# A minibinder against a MoaD-related domain

The target is a molybdopterin cofactor biosynthesis MoaD-related C-terminal domain-containing protein from Candidatus Chloroploca, and the sequence used may be a single domain of it. The site spans helical surface, a pair of short strands with their connecting turn, and the glycine-rich tail.

Target sequence: MNTINFDEPIRAVPLWLLRAYLEELGGTLEGDYAVRGTDWYAYLTQLHDYEVGSLRIGQVYIAFEGDTNALQPIRDGLTVKLQTRGGG

Starting binder, 92 residues: QFLSKKEEEERLRGYAKDLVIMILIKNFESVLAEYRKDPKKAIQKFLKKVAEILAKNAKNPEYRKIYEFYQKNIKEMRSFSEELIKELAKHQ

Predicted complex (target, then binder):
């Protein structure tokens, strides 16, 4: 079972896709870097790329704000999307 | 929101490459195992996997645009994918 730790940056998943997934989970886009839900808020930060030769691997940190009960379904839903849509 | 045709094409190119990287990283062990056996077949199989993921998500209009770009530019996507696989294979 692949568990995603949202206390760490998410590697190799583009910011635009993470934003779209959060929107699908009920969020409304607030500019390019934030998504607001009914009882939660997510701010996405594009971190410095990890480089391997000519390959640049992006890293995105998501700062979640909200009550734990409000955030748990969002984190679970995002995990499912990342496990099923971004890699098969 | 209002992009020229050129700007839209470059946006889609970036998104397609982002997804190629994402899918490769998430499937690297199997891709590498295939690559060690037959590099050209492994790259062909990987390109098909990317296309399948894009097609499965084509209800999303953004994925549909990316899918169409990917297919139209498959030669470029093949070259990009091959370079990625070679680089990752070096660094295991």
């Amino acid at each position: 079972m692949n568990t995603i730790n949202f206390d760490e940056p998410i590697r190799a998943v583009p910011l635009w896709l993470l934003r779209a997934y959060l929107e699908e989970l009920g969020g409304t886009l607030e500019g390019d870097y934030a998504v607001r839900g009914t009882d939660w808020y997510a701010y996405l930060t594009q971190l410095h790329d990890y480089e391997v030769g000519s390959l640049r691997i992006g890293q995105v940190y998501i700062a979640f704000e909200g009550d734990t009960n409000a955030l748990q379904p969002i984190r679970d839903g995002l995990t499912v999307k990342l496990q099923t849509r971004g890699g098969g | 929101q209002f992009l020229s045709k050129k700007e839209e094409e470059e946006r889609l190119r970036g998104y397609a490459k982002d997804l190629v990287i994402m899918i490769l990283i998430k499937n690297f062990e199997s891709v590498l195992a295939e690559y060690r056996k037959d590099p050209k077949k492994a790259i062909q199989k990987f390109l098909k996997k990317v296309a399948e993921i894009l097609a499965k998500n084509a209800k999303n209009p953004e994925y549909r645009k990316i899918y169409e770009f990917y297919q139209k530019n498959i030669k470029e996507m093949r070259s990009f994918s091959e370079e990625l696989i070679k680089e990752l294979a070096k660094h295991q």

Nothing here is measured in a lab: both the structures and the effect of each substitution are computational predictions.

The binder's helix 1 runs from the target's Trp16 to its tail, helix 3 meets Trp16 and Leu17, and helix 4 lies against Val52 and Leu55. Each round is compared with the baseline, the best design so far.

## Helices 1 and 3 at the target's tail and Trp16

Round 1, I23M, underperforms the baseline in silico. The binder's Ile23, in helix 1, only grazes the target's Gly86, and with Met there the complex has no reliable pose. Such a faint contact does little to explain the drop, though the branched Ile may help the binder's own packing.

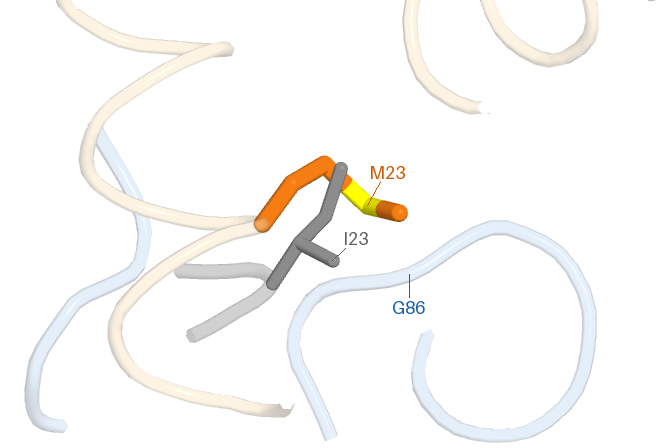
I23M near the target's Gly86, with the old side chain in gray, the new one in orange and target residues in blue. In every panel, a dashed line is a polar contact in that particular model; only those that persist from model to model count as bonds in the text.

In round 2, I66V performs on a par with the baseline. Val in helix 3 rests on the target's Trp16 as Ile does, so the extra carbon seems dispensable. Elsewhere, the binder's Ile53 picks up the target's Gly86, while its His91 leaves the target's Val52. Ile66 stays.

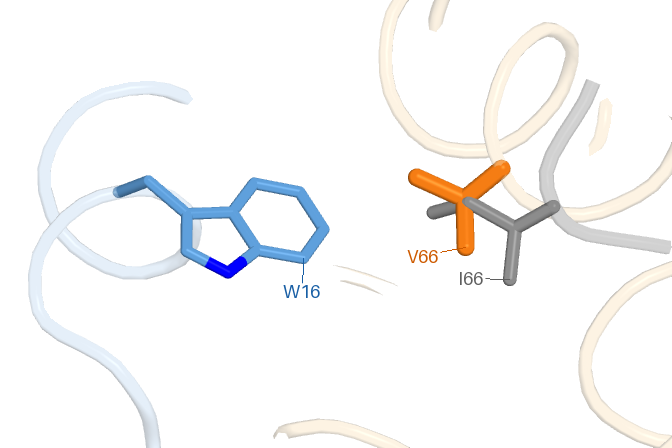
I66V beside the target's Trp16.

D18S, in round 3, underperforms by a wide margin. The binder's Asp18, in helix 1, sits against the target's Pro14 and hydrogen-bonds to Trp16, presumably through the indole NH. Ser is shorter and uncharged, and the model cannot place this variant with confidence.

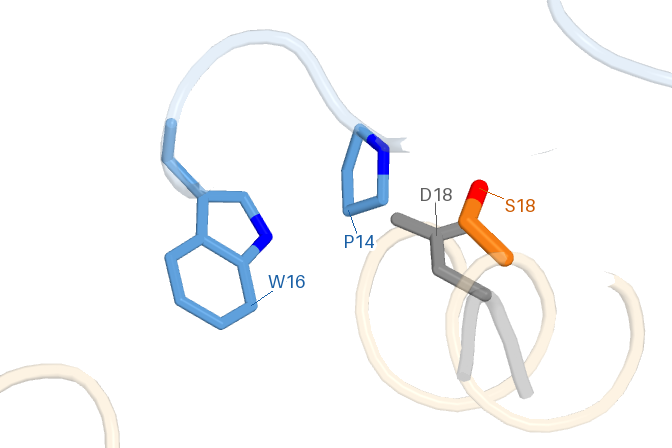
S18 in place of Asp (D18S), with the target's Pro14 and Trp16.

Round 4 tries D18Q, which underperforms in silico. Gln can accept a hydrogen bond, but it is neutral and one carbon longer than Asp. The pose is uncertain, so there is no telling whether it still meets the target's Pro14 and Trp16.

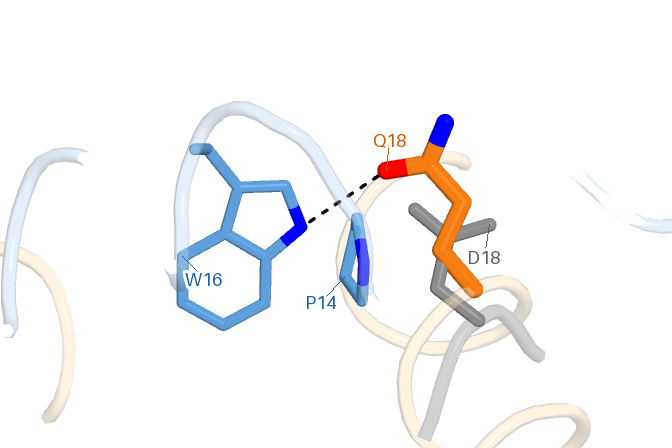
D18Q next to the target's Pro14 and Trp16.

With D18N in round 5, the design falls far below the baseline. Asn nearly copies the shape of Asp, yet it too yields no dependable pose. All three replacements remove the charge, which suggests that a carboxylate is the better partner for the target's Trp16. Asp18 is retained.

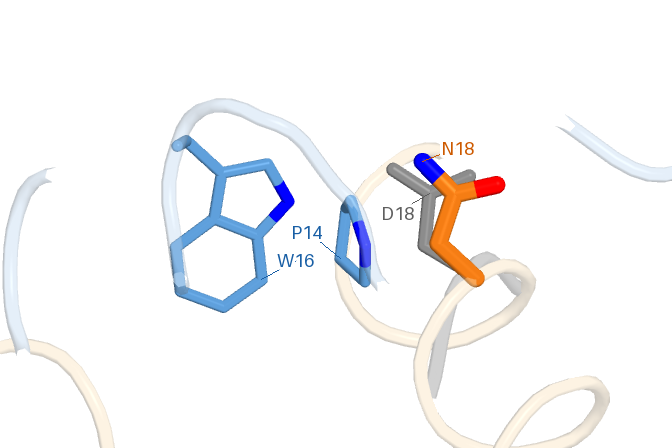
D18N, laid onto the earlier design's pose, with the target's Pro14 and Trp16.

## Side chains facing the target's Leu55 and Gly86

Round 6, L88F, underperforms in silico. The binder's Leu88, in helix 4, makes a hydrophobic contact with the target's Leu55. Phe is also hydrophobic, although larger and flat, and it leaves the placement of the binder in doubt.

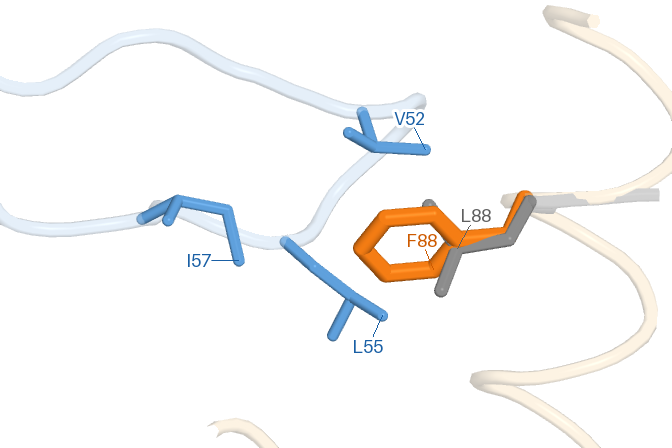
L88F with the target's Val52, Leu55 and Ile57.

I23Q underperforms the baseline in round 7. The light touch of the binder's Ile23 on the target's Gly86 gives way to an unreliable pose. Since nonpolar Met and polar Gln both lose ground, the compact, branched shape of Ile may be what matters.

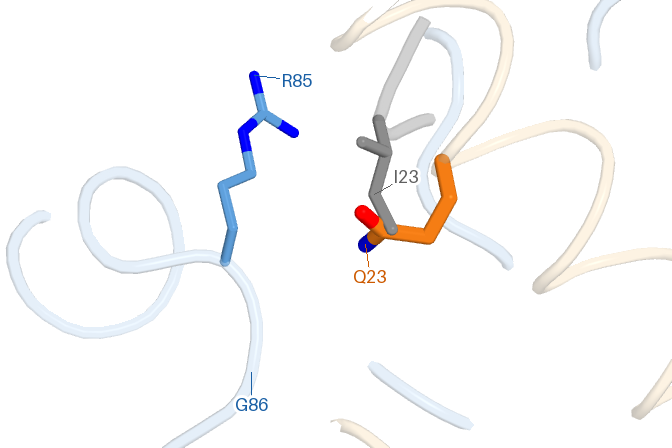
I23Q near the target's Arg85 and Gly86.

In round 8, L88Y comes out level with the baseline. Tyr keeps the contact with the target's Leu55, while the binder's Lys26 stops packing against the target's Gly86. An aromatic ring can evidently fit, so bulk alone cannot account for the Phe result, and the contacts leave the difference unexplained. Leu88 stays.

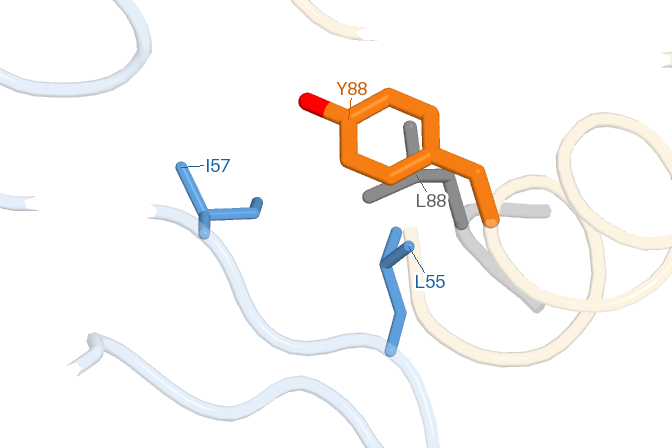
L88Y beside the target's Leu55 and Ile57.

Round 9 makes I21T, and the design underperforms in silico. The binder's Ile21, in helix 1, brushes the target's Leu55 and Arg56. Thr keeps the branching but is smaller and carries a hydroxyl, and no trustworthy pose emerges.

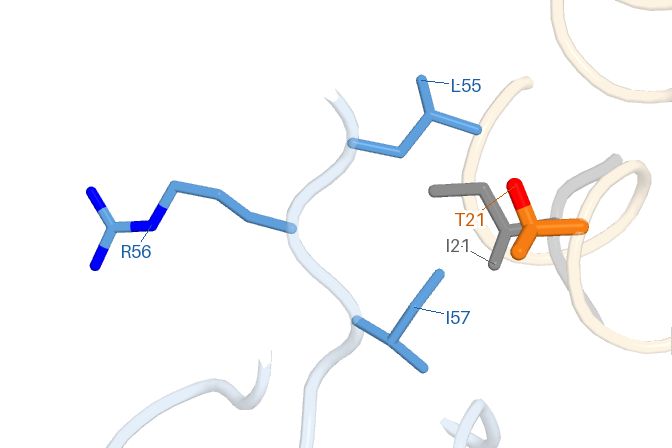
I21T with the target's Leu55, Arg56 and Ile57.

I21V, in round 10, roughly matches the baseline. Val has no consistent contact with the target, and the binder's Leu84 also loses the target's Leu55. Val and Thr are nearly the same size, so their different outcomes suggest that this position needs to be nonpolar more than it needs reach. Ile21 is kept.

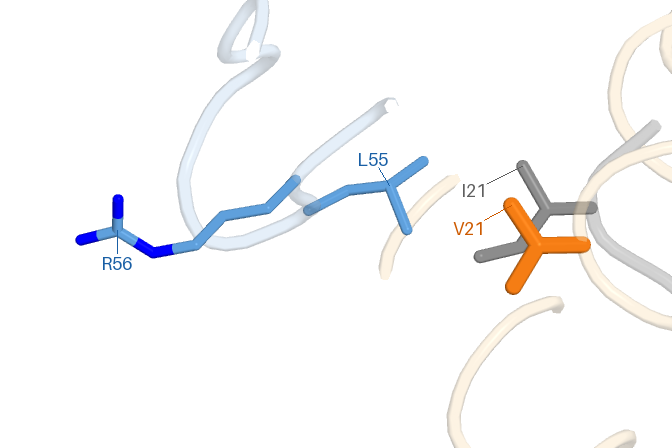
I21V near the target's Leu55 and Arg56.

## Helix 1 beside the target's Trp16 and Arg19

Round 11, Y15R, outperforms the baseline in silico by a wide margin. Like Tyr before it, the binder's Arg15 lies against the target's Trp16. It also comes close to the target's Arg19, a pairing of like charges that would normally be unfavorable. A cation–π interaction with the indole ring could outweigh that cost, though the contacts do not establish one. Y15R is carried forward into the baseline.

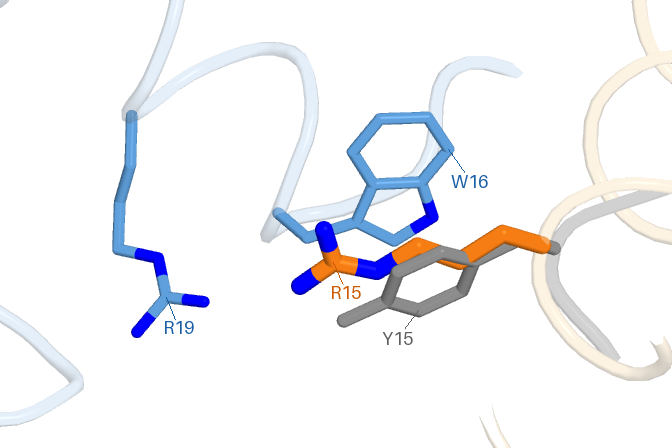
Y15R with the target's Trp16 and Arg19.

In round 12, R15I underperforms the new baseline heavily. Ile removes the charge near the target's Arg19, but the pose becomes uncertain, and with it the packing on Trp16. Arg and Tyr both offer a flat group at some distance from the backbone, which the short, branched Ile lacks. Hydrophobicity alone does not seem to be enough.

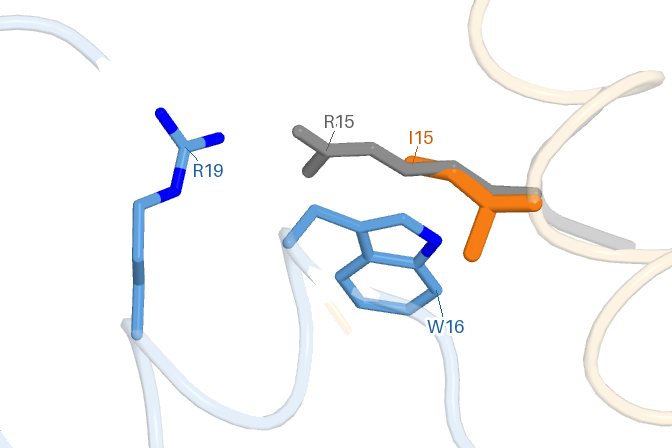
R15I, laid onto the earlier design's pose, with the target's Trp16 and Arg19.

## Helix 4 along the target's Ser54 and Leu55

L84Q outperforms the baseline in round 13. The binder's Gln84 packs against the target's Leu55 just as Leu does. The binder's Ile21 now settles on Leu55 too, and its Arg15 is no longer close to the target's Arg19. Gln may keep the contact through its methylenes while offering an amide to solvent, or the gain may come from those small rearrangements. The baseline now carries Y15R+L84Q.

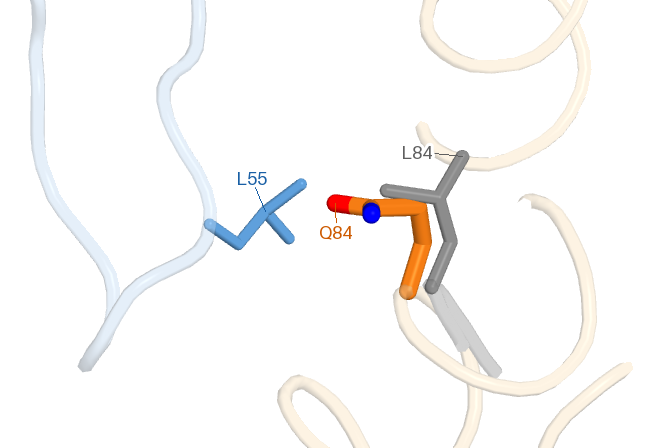
L84Q against the target's Leu55.

Round 14, E87R, underperforms sharply in silico. In the baseline, the binder's Glu87 sits against the target's Ser54 and hydrogen-bonds to both its backbone and its side chain. Arg barely reaches Ser54, the binder shifts, and its Ile21 comes off the target's Leu55. A carboxylate can accept bonds from a backbone NH and a hydroxyl, whereas guanidinium is a donor, so the substitution probably removes an anchor for helix 4.

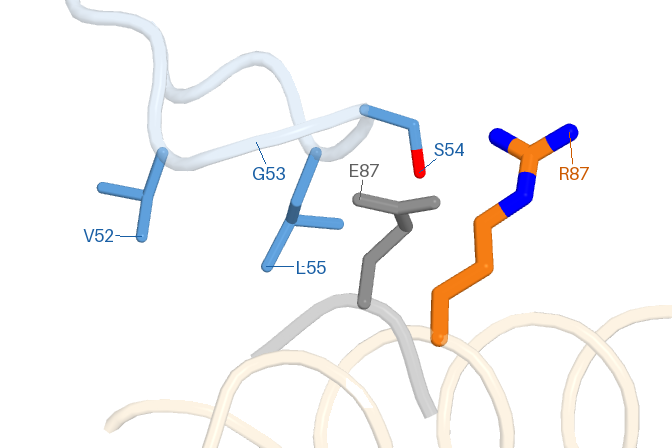
E87R with the target's Val52, Gly53, Ser54 and Leu55.

## Hydrophobic contacts and the interface rim

I25V makes no appreciable difference in round 15. Val in helix 1 packs against the target's Ala12 and Ile57, as Ile does. This nonpolar patch appears to accept either branched side chain, and the baseline keeps Ile25.

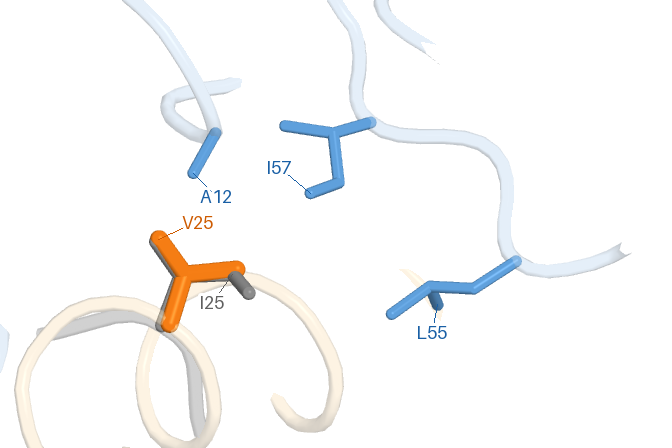
I25V with the target's Ala12, Leu55 and Ile57.

In round 16, I43V performs about as well as the baseline. Neither Ile nor Val at this helix 2 position has a lasting contact with the target, consistent with little effect from so conservative a substitution. It is not adopted.

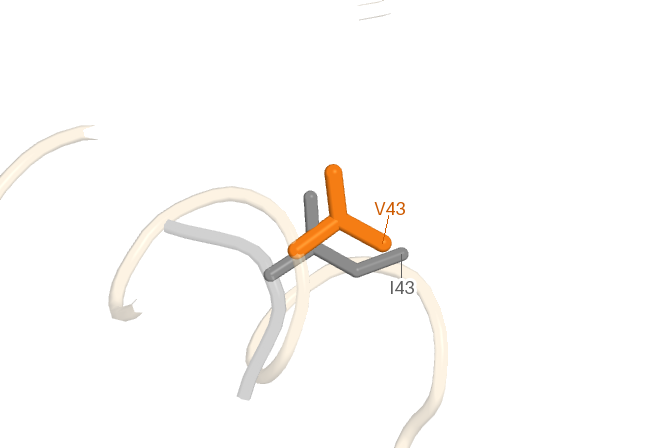
I43V, with no target residue close enough to be drawn.

Round 17, H91F, leaves performance in silico essentially unchanged. Phe at the end of helix 4 covers the target's Val52 and Gly53 as His does, suggesting that a ring is useful here whatever its polarity. The binder's Arg15 again approaches the target's Arg19, with no evident net cost. His91 stays.

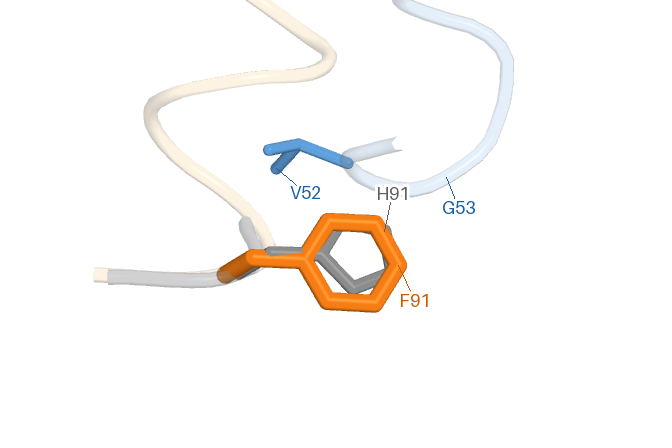
H91F beside the target's Val52 and Gly53.

N60W, in round 18, is level with the baseline. The binder's loop residue Asn60, hydrogen-bonded to the target's Glu24 in the starting design, only skims it in the current baseline. Trp packs against the target's Glu24 and Arg85, and the binder's Met22 gains a contact with the target's Gly86. The added contact brings no predicted benefit, so Asn60 remains.

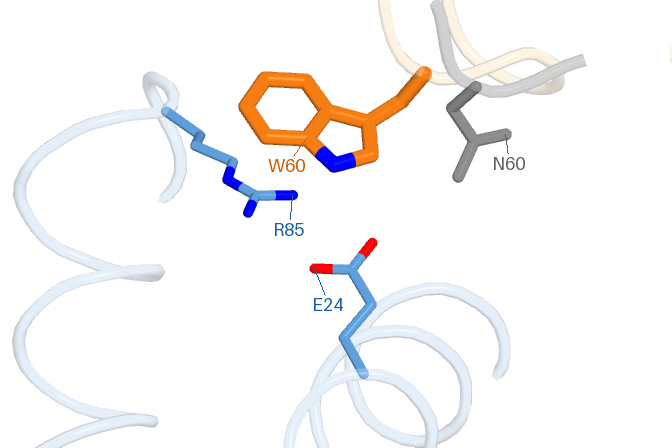
N60W with the target's Glu24 and Arg85.

With L88T in round 19, the design underperforms the baseline severely. Thr hardly touches the target's Leu55, which the binder's Leu88 packs against. The binder's Ile21 also loses Leu55, its Glu87 loses the backbone hydrogen bond to Ser54, and its His91 leaves Val52, while its Arg15 nears the target's Arg19. A short, polar side chain seems unable to hold helix 4 against this surface as Leu or Tyr can, although the Phe result shows that size is no guarantee.

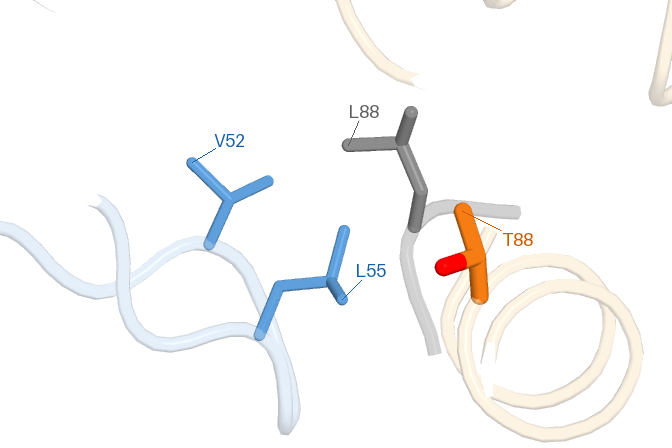
L88T with the target's Val52 and Leu55.

## The interface as a whole

The best design is the round 13 baseline, Y15R+L84Q. It far outperforms the starting binder in silico, and its interface is predicted with confidence.

Final binder: QFLSKKEEEERLRGRAKDLVIMILIKNFESVLAEYRKDPKKAIQKFLKKVAEILAKNAKNPEYRKIYEFYQKNIKEMRSFSEEQIKELAKHQ

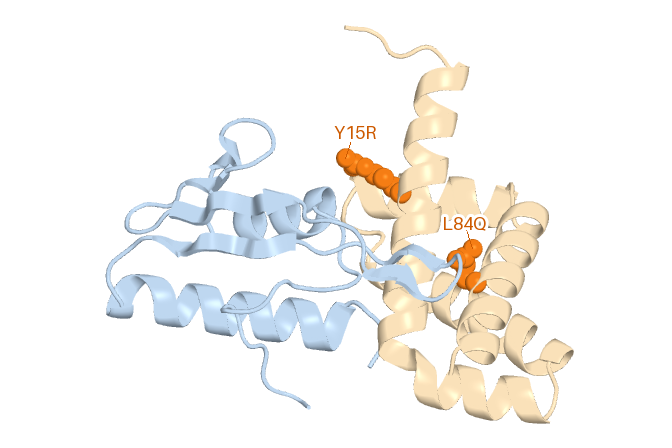
The whole final complex, with the target in pale blue, the binder in pale orange and the side chains changed by Y15R+L84Q as orange spheres.

Around the target's Trp16, the predictions favor a binder with Arg15 against the ring and Asp18 supplying a hydrogen bond. The binder's Leu19 and Ile66 complete that packing, with Val tolerated at 66. Next to it, the binder's Met22 covers the target's Ala12, Val13 and Leu17, its Tyr63 meets Leu17, and Ile or Val at 25 fills the patch at Ala12 and Ile57.

Along the target's strands and turn, they favor the binder's Glu87 as an acceptor for Ser54, and its Ile21, Gln84 and Leu88 around Leu55. Val at 21 and Tyr at 88 are tolerated, and either His or Phe at 91 covers the target's Val52 and Gly53.

At the target's tail, they favor keeping the binder's Ile23 against Gly86. The binder's Lys26 and Asn27 hydrogen-bond to the target's backbone in this region, and its Lys49 and Ile53 rest on Gly87, though none of those four is tested by substitution.

The binder substitutions to avoid, on these predictions, are neutral replacements for Asp18, Arg at 87, Ile at 15, Thr at 21 or 88, Phe at 88, and Met or Gln at 23. The computed interface depends most on well-placed carboxylates and on side chains shaped to fit the target's Trp16 and Leu55.